Engineer: How can a small protein cover a broad, oily surface edged with acidic side chains and exposed backbone? That is the problem posed by this aspartyl/asparaginyl/proline hydroxylase domain-containing protein from Arcella intermedia.

Target: MNTNCIVETISSSTTGNWKAIYLVKEGVRQKTTLFENTINFLSSFTYQSTKLITDCSIGYAYFSTIEPKTHILPHCGPCNLKLRVHLPISLPQDEQACWISVGNERKNWKEGELLVFDDSFVHEVKNDSSEERVVLVFDIWHPDLLQSEIGHLQQFPL

Starting 72-residue minibinder: LSPAIKNPYRAFPDRPGEISSEDAELLRLFILLERRRPPATDDPEPLRLYDQAEEAIDARDPARAAELIERL

Folding the sequences together gives this model.
Amino acid sequence: MNTNCIVETISSSTTGNWKAIYLVKEGVRQKTTLFENTINFLSSFTYQSTKLITDCSIGYAYFSTIEPKTHILPHCGPCNLKLRVHLPISLPQDEQACWISVGNERKNWKEGELLVFDDSFVHEVKNDSSEERVVLVFDIWHPDLLQSEIGHLQQFPL
Amino acid sequence: LSPAIKNPYRAFPDRPGEISSEDAELLRLFILLERRRPPATDDPEPLRLYDQAEEAIDARDPARAAELIERL
Repeated sequence: MNTNCIVETISSSTTGNWKAIYLVKEGVRQKTTLFENTINFLSSFTYQSTKLITDCSIGYAYFSTIEPKTHILPHCGPCNLKLRVHLPISLPQDEQACWISVGNERKNWKEGELLVFDDSFVHEVKNDSSEERVVLVFDIWHPDLLQSEIGHLQQFPL
Repeated sequence: LSPAIKNPYRAFPDRPGEISSEDAELLRLFILLERRRPPATDDPEPLRLYDQAEEAIDARDPARAAELIERL
């Protein structure tokens, strides 16, 4: 990945090395041009005229890299109003060595498959492999929300 | 103002809402393409391939896009 953008280290509840390149923070497009086509394509996903990903005012979009032996300890997100999506970008060859647990269910990322979870459940991530794991993370409003509810949340954020 | 969540207790929902498998593949291809943007040089061919791959993604043709990206 091109390193002309700002790479941020995420230190909360983490042993090892967890880094992010943010594209969208709380619905606000970040000031980088390195991923302009990626951000534009993310903004093209719509539901009932709402930009599904970039208008999620409580959500983020970022590349998430965890190095070998990194452990993101059990934690949960702030609310149940969104879902979190992982799109695998670069996975270790040993897919079983890198896992996520959400609500006591464990899964591994698979090339070509989105992994969707409710991050309000307690979740934990471990990379027991010898390679980096890179996913694109993006949040979407929970599909059970009504458009009127989304409109209210965008005007009066949490 | 908590909204009514009809099925709130699934750690791994079956669907990402309105994002299809095709949308996910096209997004992945855009990411790969942007990582392979050619440097500025006198040779126009890599940039032509880049533009063709971008056009294939815009036309929602992931097989064509993947082929072109592989040649970059």

Analyst: The binder lays its N-terminal loop and first helix across that surface, with its second helix touching the edge. Nothing here is measured in a lab: structures and outcomes alike are computer predictions.

Engineer: What does the binder mutant p.Ala11Phe+p.Asp23Glu do?

Analyst: It ranks far worse. Loop residue Ala11 originally touches target Val102 and Phe121, and Asp23 in the first helix meets target Phe45. The mutant has no reliable placement, so the cause is unclear.

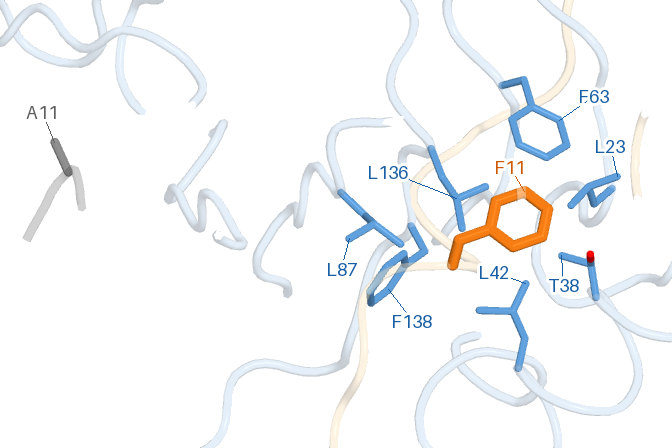
Overlay of p.Ala11Phe on the earlier pose with target Leu42, Phe63 and Leu87; old side chains are gray, new ones orange and target residues blue. In every panel, a dashed line is a polar contact in that particular model; the text counts only contacts that most of the models share.

Engineer: And p.Asp23Glu+p.Ile31Thr?

Analyst: This is expected to reduce affinity. Glu23 still meets target Phe45. In the first helix, Ile31 lies against target Thr38, Phe63, Ile89 and Leu136, but threonine keeps only Phe63, probably being too small and polar for that hollow.

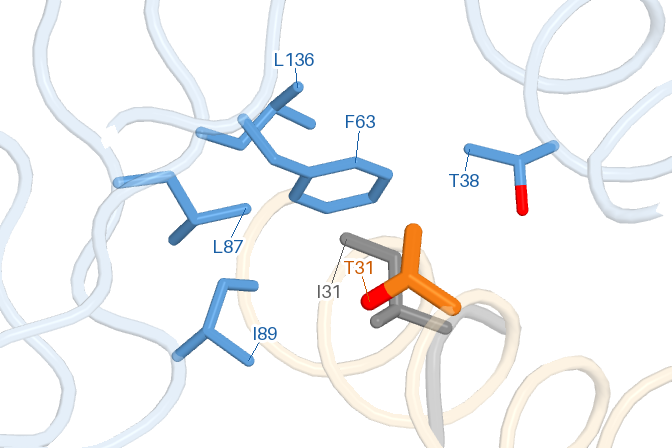
The p.Ile31Thr substitution with target Thr38, Phe63, Ile89 and Leu136.

Engineer: What about p.Ala4Ser+p.Ala11Phe+p.Phe30Tyr?

Analyst: It ranks better and becomes the parent sequence. Phe11 takes over the patch of target Val102, Glu105, Lys107, Leu115 and Phe117 from binder Phe12, which moves to pair its backbone with target Val116. Ser4 hydrogen-bonds to target Glu149, and Tyr30 keeps the old contacts with target Asn37 and Phe41. Since p.Ala11Phe also appears in a poor mutant, its value may depend on its companions.

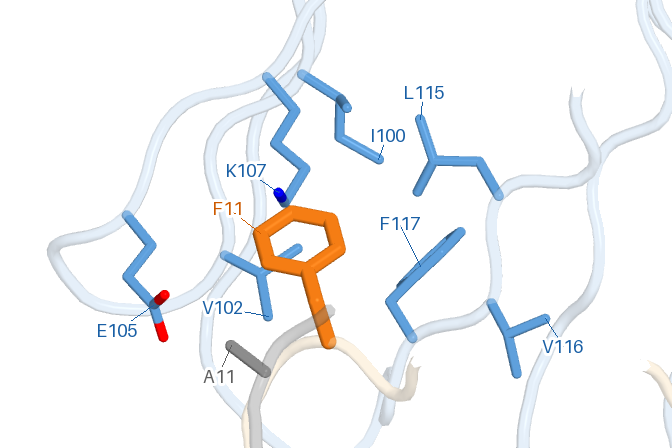
Overlay of p.Ala11Phe in the new pose with target Val102, Leu115 and Phe117.

Engineer: How does p.Lys6His+p.Phe11Trp fare?

Analyst: It is expected to hurt badly. No dependable pose emerges. Tryptophan may be too bulky for the patch under Phe11, although replacing Lys6, which only grazes target Asp144, could contribute.

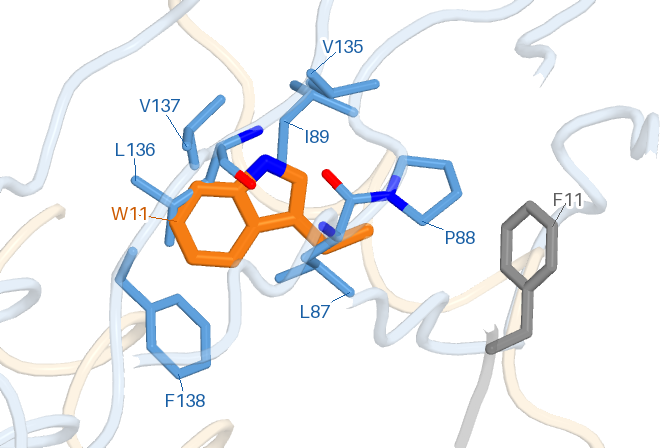
Overlay of p.Phe11Trp on the earlier pose with target Leu87, Ile89 and Phe138.

Engineer: Take p.Phe12Leu+p.Ile31Glu+p.Glu34Asp.

Analyst: A large drop in affinity is predicted. The binder docks differently: Leu12 loses the backbone pairing, and Glu31 leaves the oily hollow, ending near the like charge of target Glu132. Binder Glu34 normally hydrogen-bonds to the backbone of target Glu36, Asn37 and Thr38, capping a helix whose exposed NH groups suit a carboxylate. The shorter Asp34 makes none of those bonds.

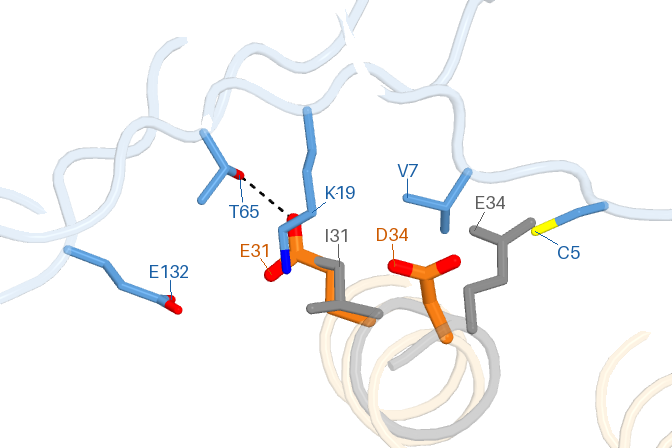
Overlay of p.Glu34Asp and p.Ile31Glu in the new pose with target Val7, Thr65 and Glu132.

Engineer: And p.Pro8Arg+p.Gly17Pro+p.Asp58Arg?

Analyst: These are expected to enhance affinity, and all enter the parent sequence. Arg8 rests on target Phe121, which proline only brushes. In the second helix, Arg58 hydrogen-bonds to target Asn37, where aspartate has no steady partner. Pro17 makes little contact but may stiffen the loop. The credit cannot be divided.

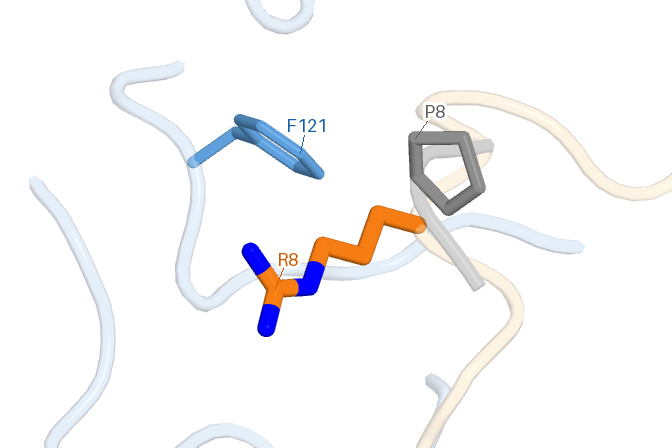
The p.Pro8Arg substitution with target Phe121.

Engineer: What happens with p.Leu27Met+p.Leu32Lys+p.Glu34Leu, all in the first helix?

Analyst: The mutant ranks worse. Leu34 of the binder touches target Phe35 but cannot cap the helix, a plausible cause. Met27 keeps target Leu42 and Leu87 while trading Phe41 and Leu136 for Phe45 and Leu52. Lys32 gives up a faint contact with target Ile89.

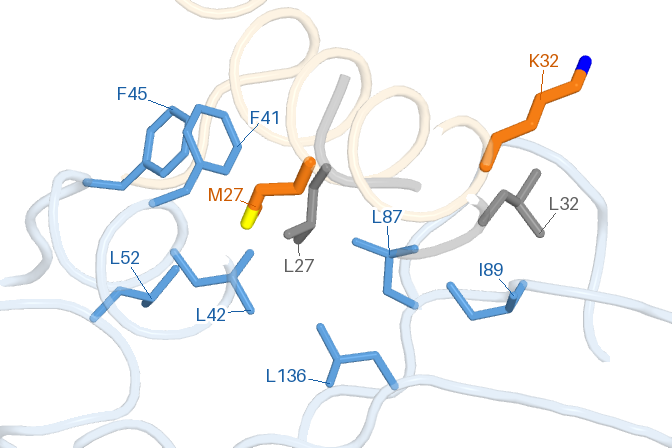
The p.Leu27Met and p.Leu32Lys substitutions with target Phe41, Leu42, Leu87 and Ile89.

Engineer: And p.Leu27Lys+p.Glu34Arg+p.Arg35Lys?

Analyst: That ranks far worse, with no trustworthy pose. Lys27 would bury a charge among hydrophobic side chains, and Arg34 reverses the cap's charge. Both seem likelier causes than the mild exchange at binder position 35, beside target Phe35.

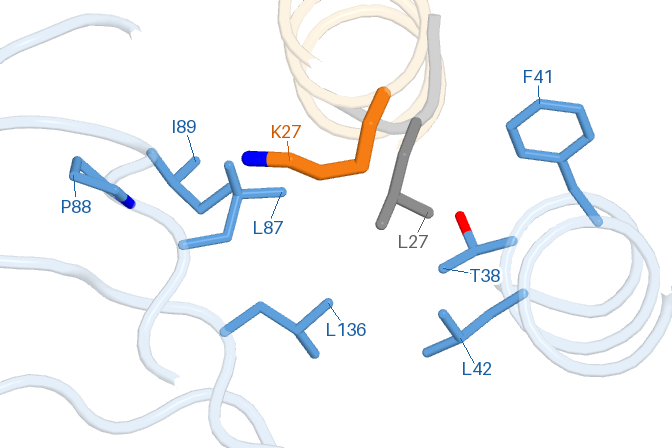
Overlay of p.Leu27Lys on the earlier pose with target Phe41, Leu42 and Leu136.

Engineer: How about p.Phe12Tyr+p.Glu34Arg+p.Glu54Asp?

Analyst: It is expected to reduce affinity sharply. Tyr12 keeps phenylalanine's contacts and adds a hydrogen bond to target His142. However, Arg34 loses the cap and Asp54, in the second helix, no longer reaches target Asn37, so the damage probably lies there.

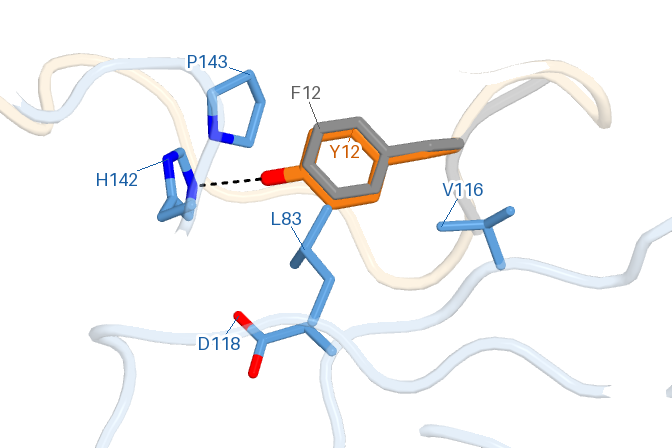
The p.Phe12Tyr substitution with target Leu83, Val116 and His142.

Engineer: What of p.Leu26Thr+p.Glu34Arg?

Analyst: This ranks far below the parent sequence. Thr26, in the first helix, still meets target Phe41 and adds Phe45. Arg34 replaces the capping network with a bond to the backbone of target Leu34, apparently a poor trade.

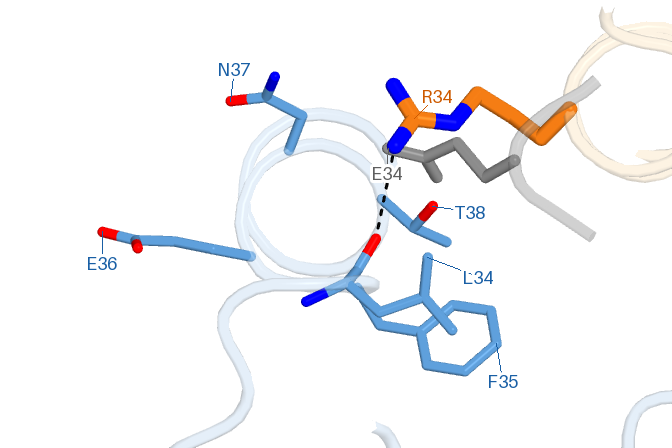
The p.Glu34Arg substitution with target Leu34, Glu36, Asn37 and Thr38.

Engineer: And p.Phe11Ala+p.Tyr30Arg+p.Glu34Arg?

Analyst: The combination is expected to hurt greatly. The pose shifts, with Ala11 back on its original contacts and Phe12 returning toward its old patch. Arg30 loses target Phe41, and the cap is gone again, so the reversion alone cannot be blamed.

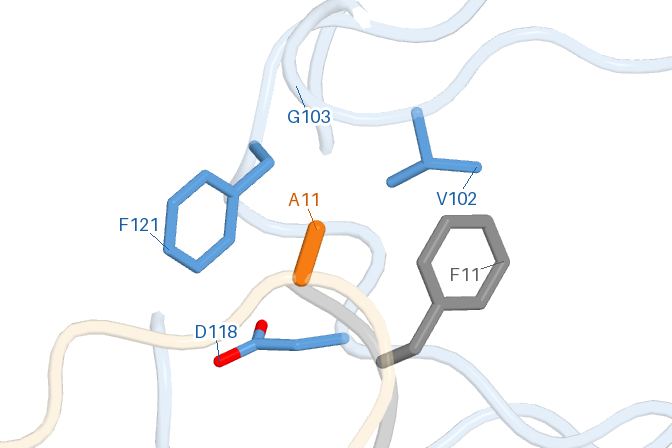
Overlay of p.Phe11Ala in the new pose with target Val102, Asp118 and Phe121.

Engineer: What does p.Phe12Leu+p.Leu27Asp+p.Arg58Asp give?

Analyst: It ranks much worse, even with Glu34 retained. Leu12 loses its pairing with target Val116, and Asp58 lets go of target Asn37. Asp27 keeps only target Phe41 from leucine's cluster, probably because a carboxylate is costly to bury.

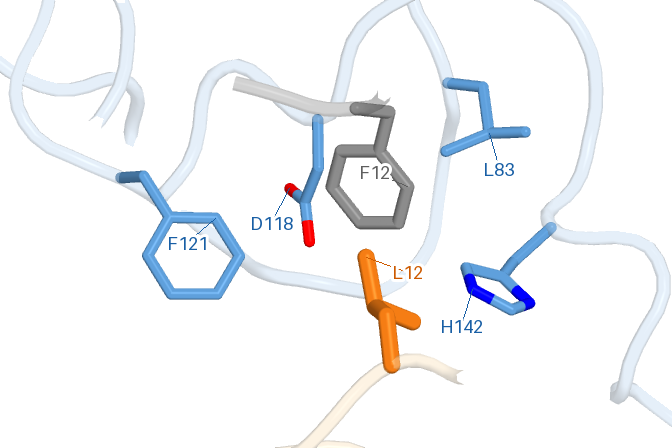
Overlay of p.Phe12Leu in the new pose with target Leu83, Phe121 and His142.

Engineer: And p.Arg15Lys+p.Arg28Asp+p.Glu54Gln?

Analyst: Affinity is expected to fall steeply. In the parent sequence, Arg15 leans on target Leu114, Arg28 forms a salt bridge with target Glu111, and Glu54 bonds to target Asn37. Asp28 might repel Glu111, but without a credible pose that remains a guess.

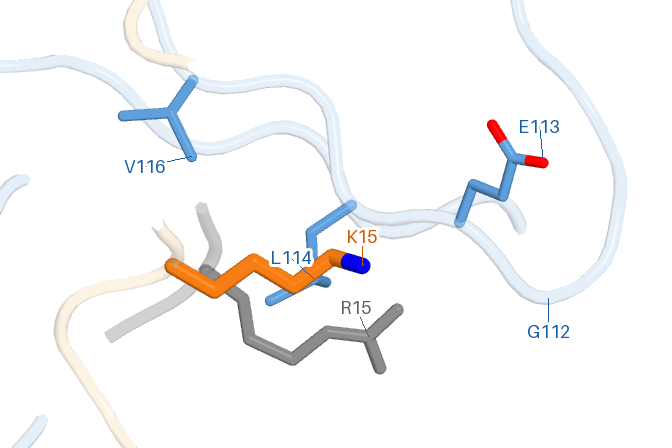
The p.Arg15Lys substitution with target Glu113, Leu114 and Val116.

Engineer: How does p.Leu1Val+p.Ile5Ala+p.Ile19Leu compare?

Analyst: It ranks about level, so the parent sequence stays. Val1 makes only glancing contact, Ala5 abandons the target patch around Leu81 and Leu145, and Leu19 keeps target Phe45 but loses Leu52 and Phe138. The contacts do not explain why this costs so little.

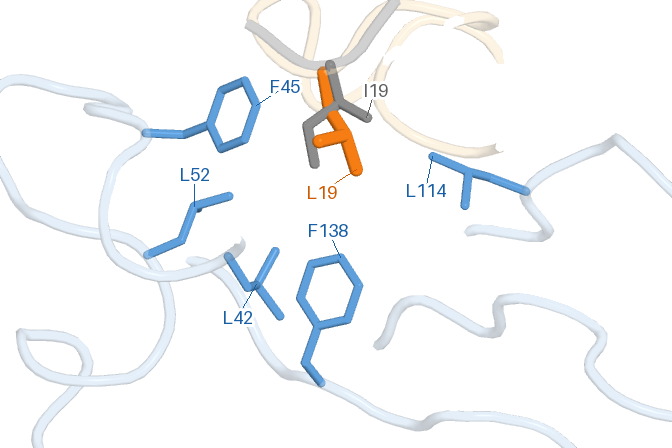
The p.Ile19Leu substitution with target Phe45, Leu52 and Phe138.

Engineer: And p.Leu27Val+p.Glu34Asn+p.Arg58Phe?

Analyst: These are expected to hurt severely. The binder shifts, and none of the new residues holds a steady contact. Valine may be too short for the hydrophobic cluster, asparagine lacks the cap's reach and charge, and phenylalanine cannot hydrogen-bond to target Asn37.

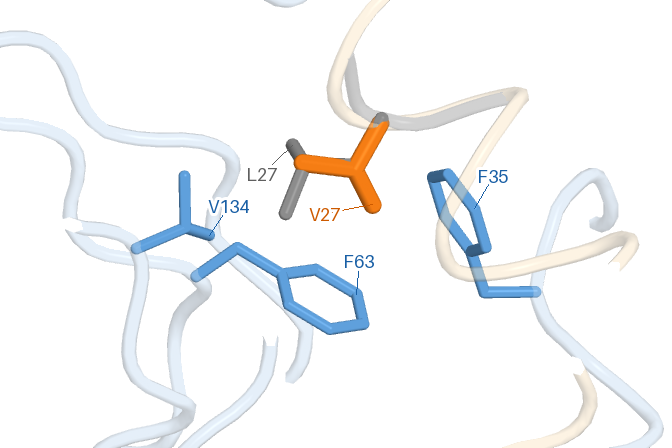
Overlay of p.Leu27Val in the new pose with target Phe35, Phe63 and Val134.

Engineer: What about p.Arg15Met+p.Leu26Ile?

Analyst: This pair is expected to help, and both are carried forward. Loop residue Met15 exchanges arginine's contact with target Leu114 for Tyr47, Val116 and Pro143, a surface suited to a flexible, uncharged chain. Ile26 meets target Phe41 as leucine does, so methionine is the likelier contributor, though not isolated.

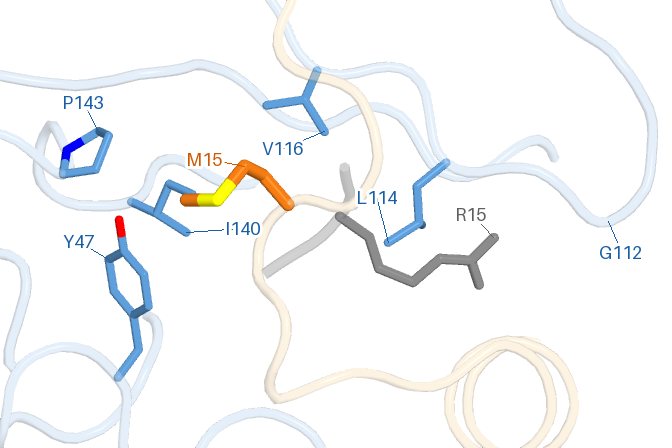
The p.Arg15Met substitution with target Tyr47, Val116 and Pro143.

Engineer: And p.Ala24Tyr+p.Tyr30Ser+p.Arg36Ile, along the first helix?

Analyst: It ranks far worse. Tyr24 gains packing on target Leu87 and Leu114 and bonds to the backbone of target Pro88 and Gly112, but Ser30 loses target Phe41. Position 36 has no steady contact either way. Removing the ring at 30 may be costly, or Tyr24 may wedge the helix out of place.

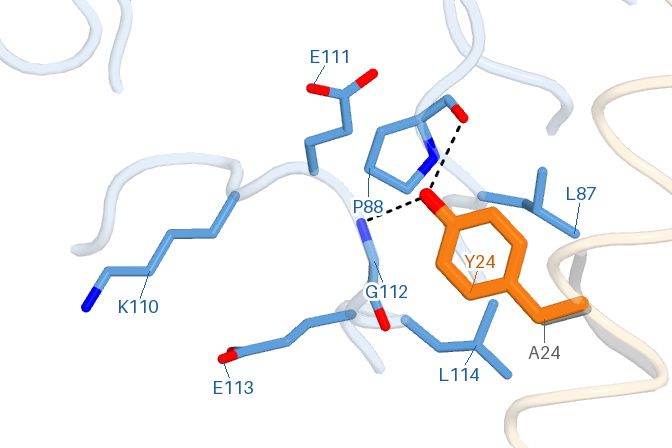
The p.Ala24Tyr substitution with target Leu87, Pro88, Gly112 and Leu114.

Engineer: How does p.Glu18Tyr+p.Ile26Met do?

Analyst: It is expected to reduce affinity. Tyr18 keeps target Tyr47 and adds Leu52, while Met26 stays on target Phe41. Binder Met15 loses Tyr47, so the new ring may be crowding a useful neighbor in the loop.

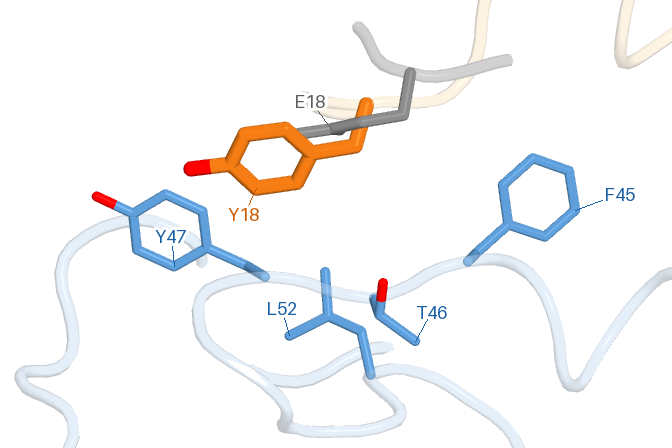
The p.Glu18Tyr substitution with target Phe45, Tyr47 and Leu52.

Engineer: And p.Asn7His+p.Arg28Phe?

Analyst: The ranking is essentially unchanged, and neither is kept. His7 reproduces asparagine's hydrogen bonds to target His142 and Asp144. Phe28 trades the Glu111 salt bridge for packing on target Ile89, suggesting that the bridge is replaceable.

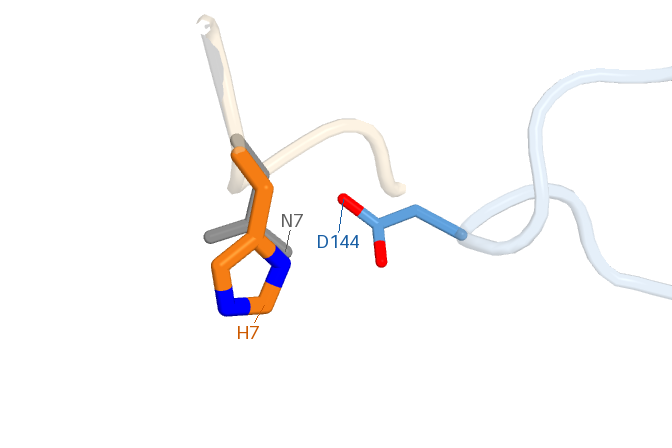
The p.Asn7His substitution with target Asp144.

Engineer: Which design comes out best overall?

Analyst: The one carrying p.Ala4Ser+p.Pro8Arg+p.Ala11Phe+p.Arg15Met+p.Gly17Pro+p.Leu26Ile+p.Phe30Tyr+p.Asp58Arg. It ranks far better than the start, with a confidently predicted interface.

Final sequence: LSPSIKNRYRFFPDMPPEISSEDAEILRLYILLERRRPPATDDPEPLRLYDQAEEAIRARDPARAAELIERL

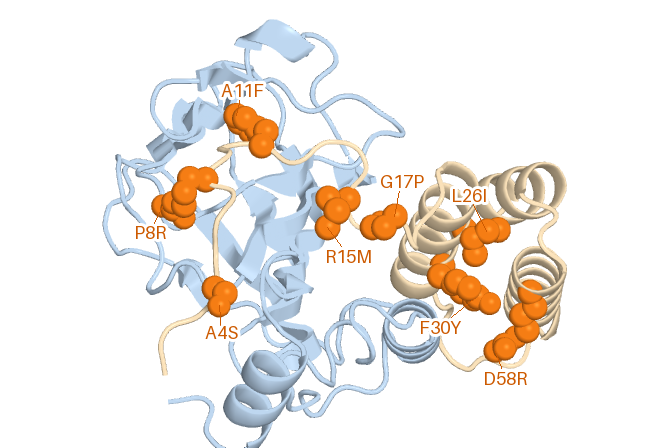
The final complex, with the target pale blue, the binder pale orange and side chains differing from the start as orange spheres.

Engineer: So what does this target want from a binder?

Analyst: The predictions favor Leu27 and Ile31 filling the hydrophobic surface around target Phe41, Leu42, Phe63 and Leu136, with an aromatic residue at binder position 30 alongside. They favor Glu34 capping the target helix, and long polar side chains at binder positions 54 and 58 reaching target Asn37. In the loop, they favor Phe11 on target Leu115 and Phe117, Phe12 pairing with target Val116, Met15 against target Tyr47, and Arg8, which in the final model forms a salt bridge with target Asp118.

Every mutant that replaces Glu34, Leu27 or Ile31 ranks worse, so the predictions argue against removing the cap or putting charged or smaller side chains into that oily core. Tryptophan at binder position 11 and aspartate at 28 also look risky. Because the substitutions always come in groups, each preference remains an inference.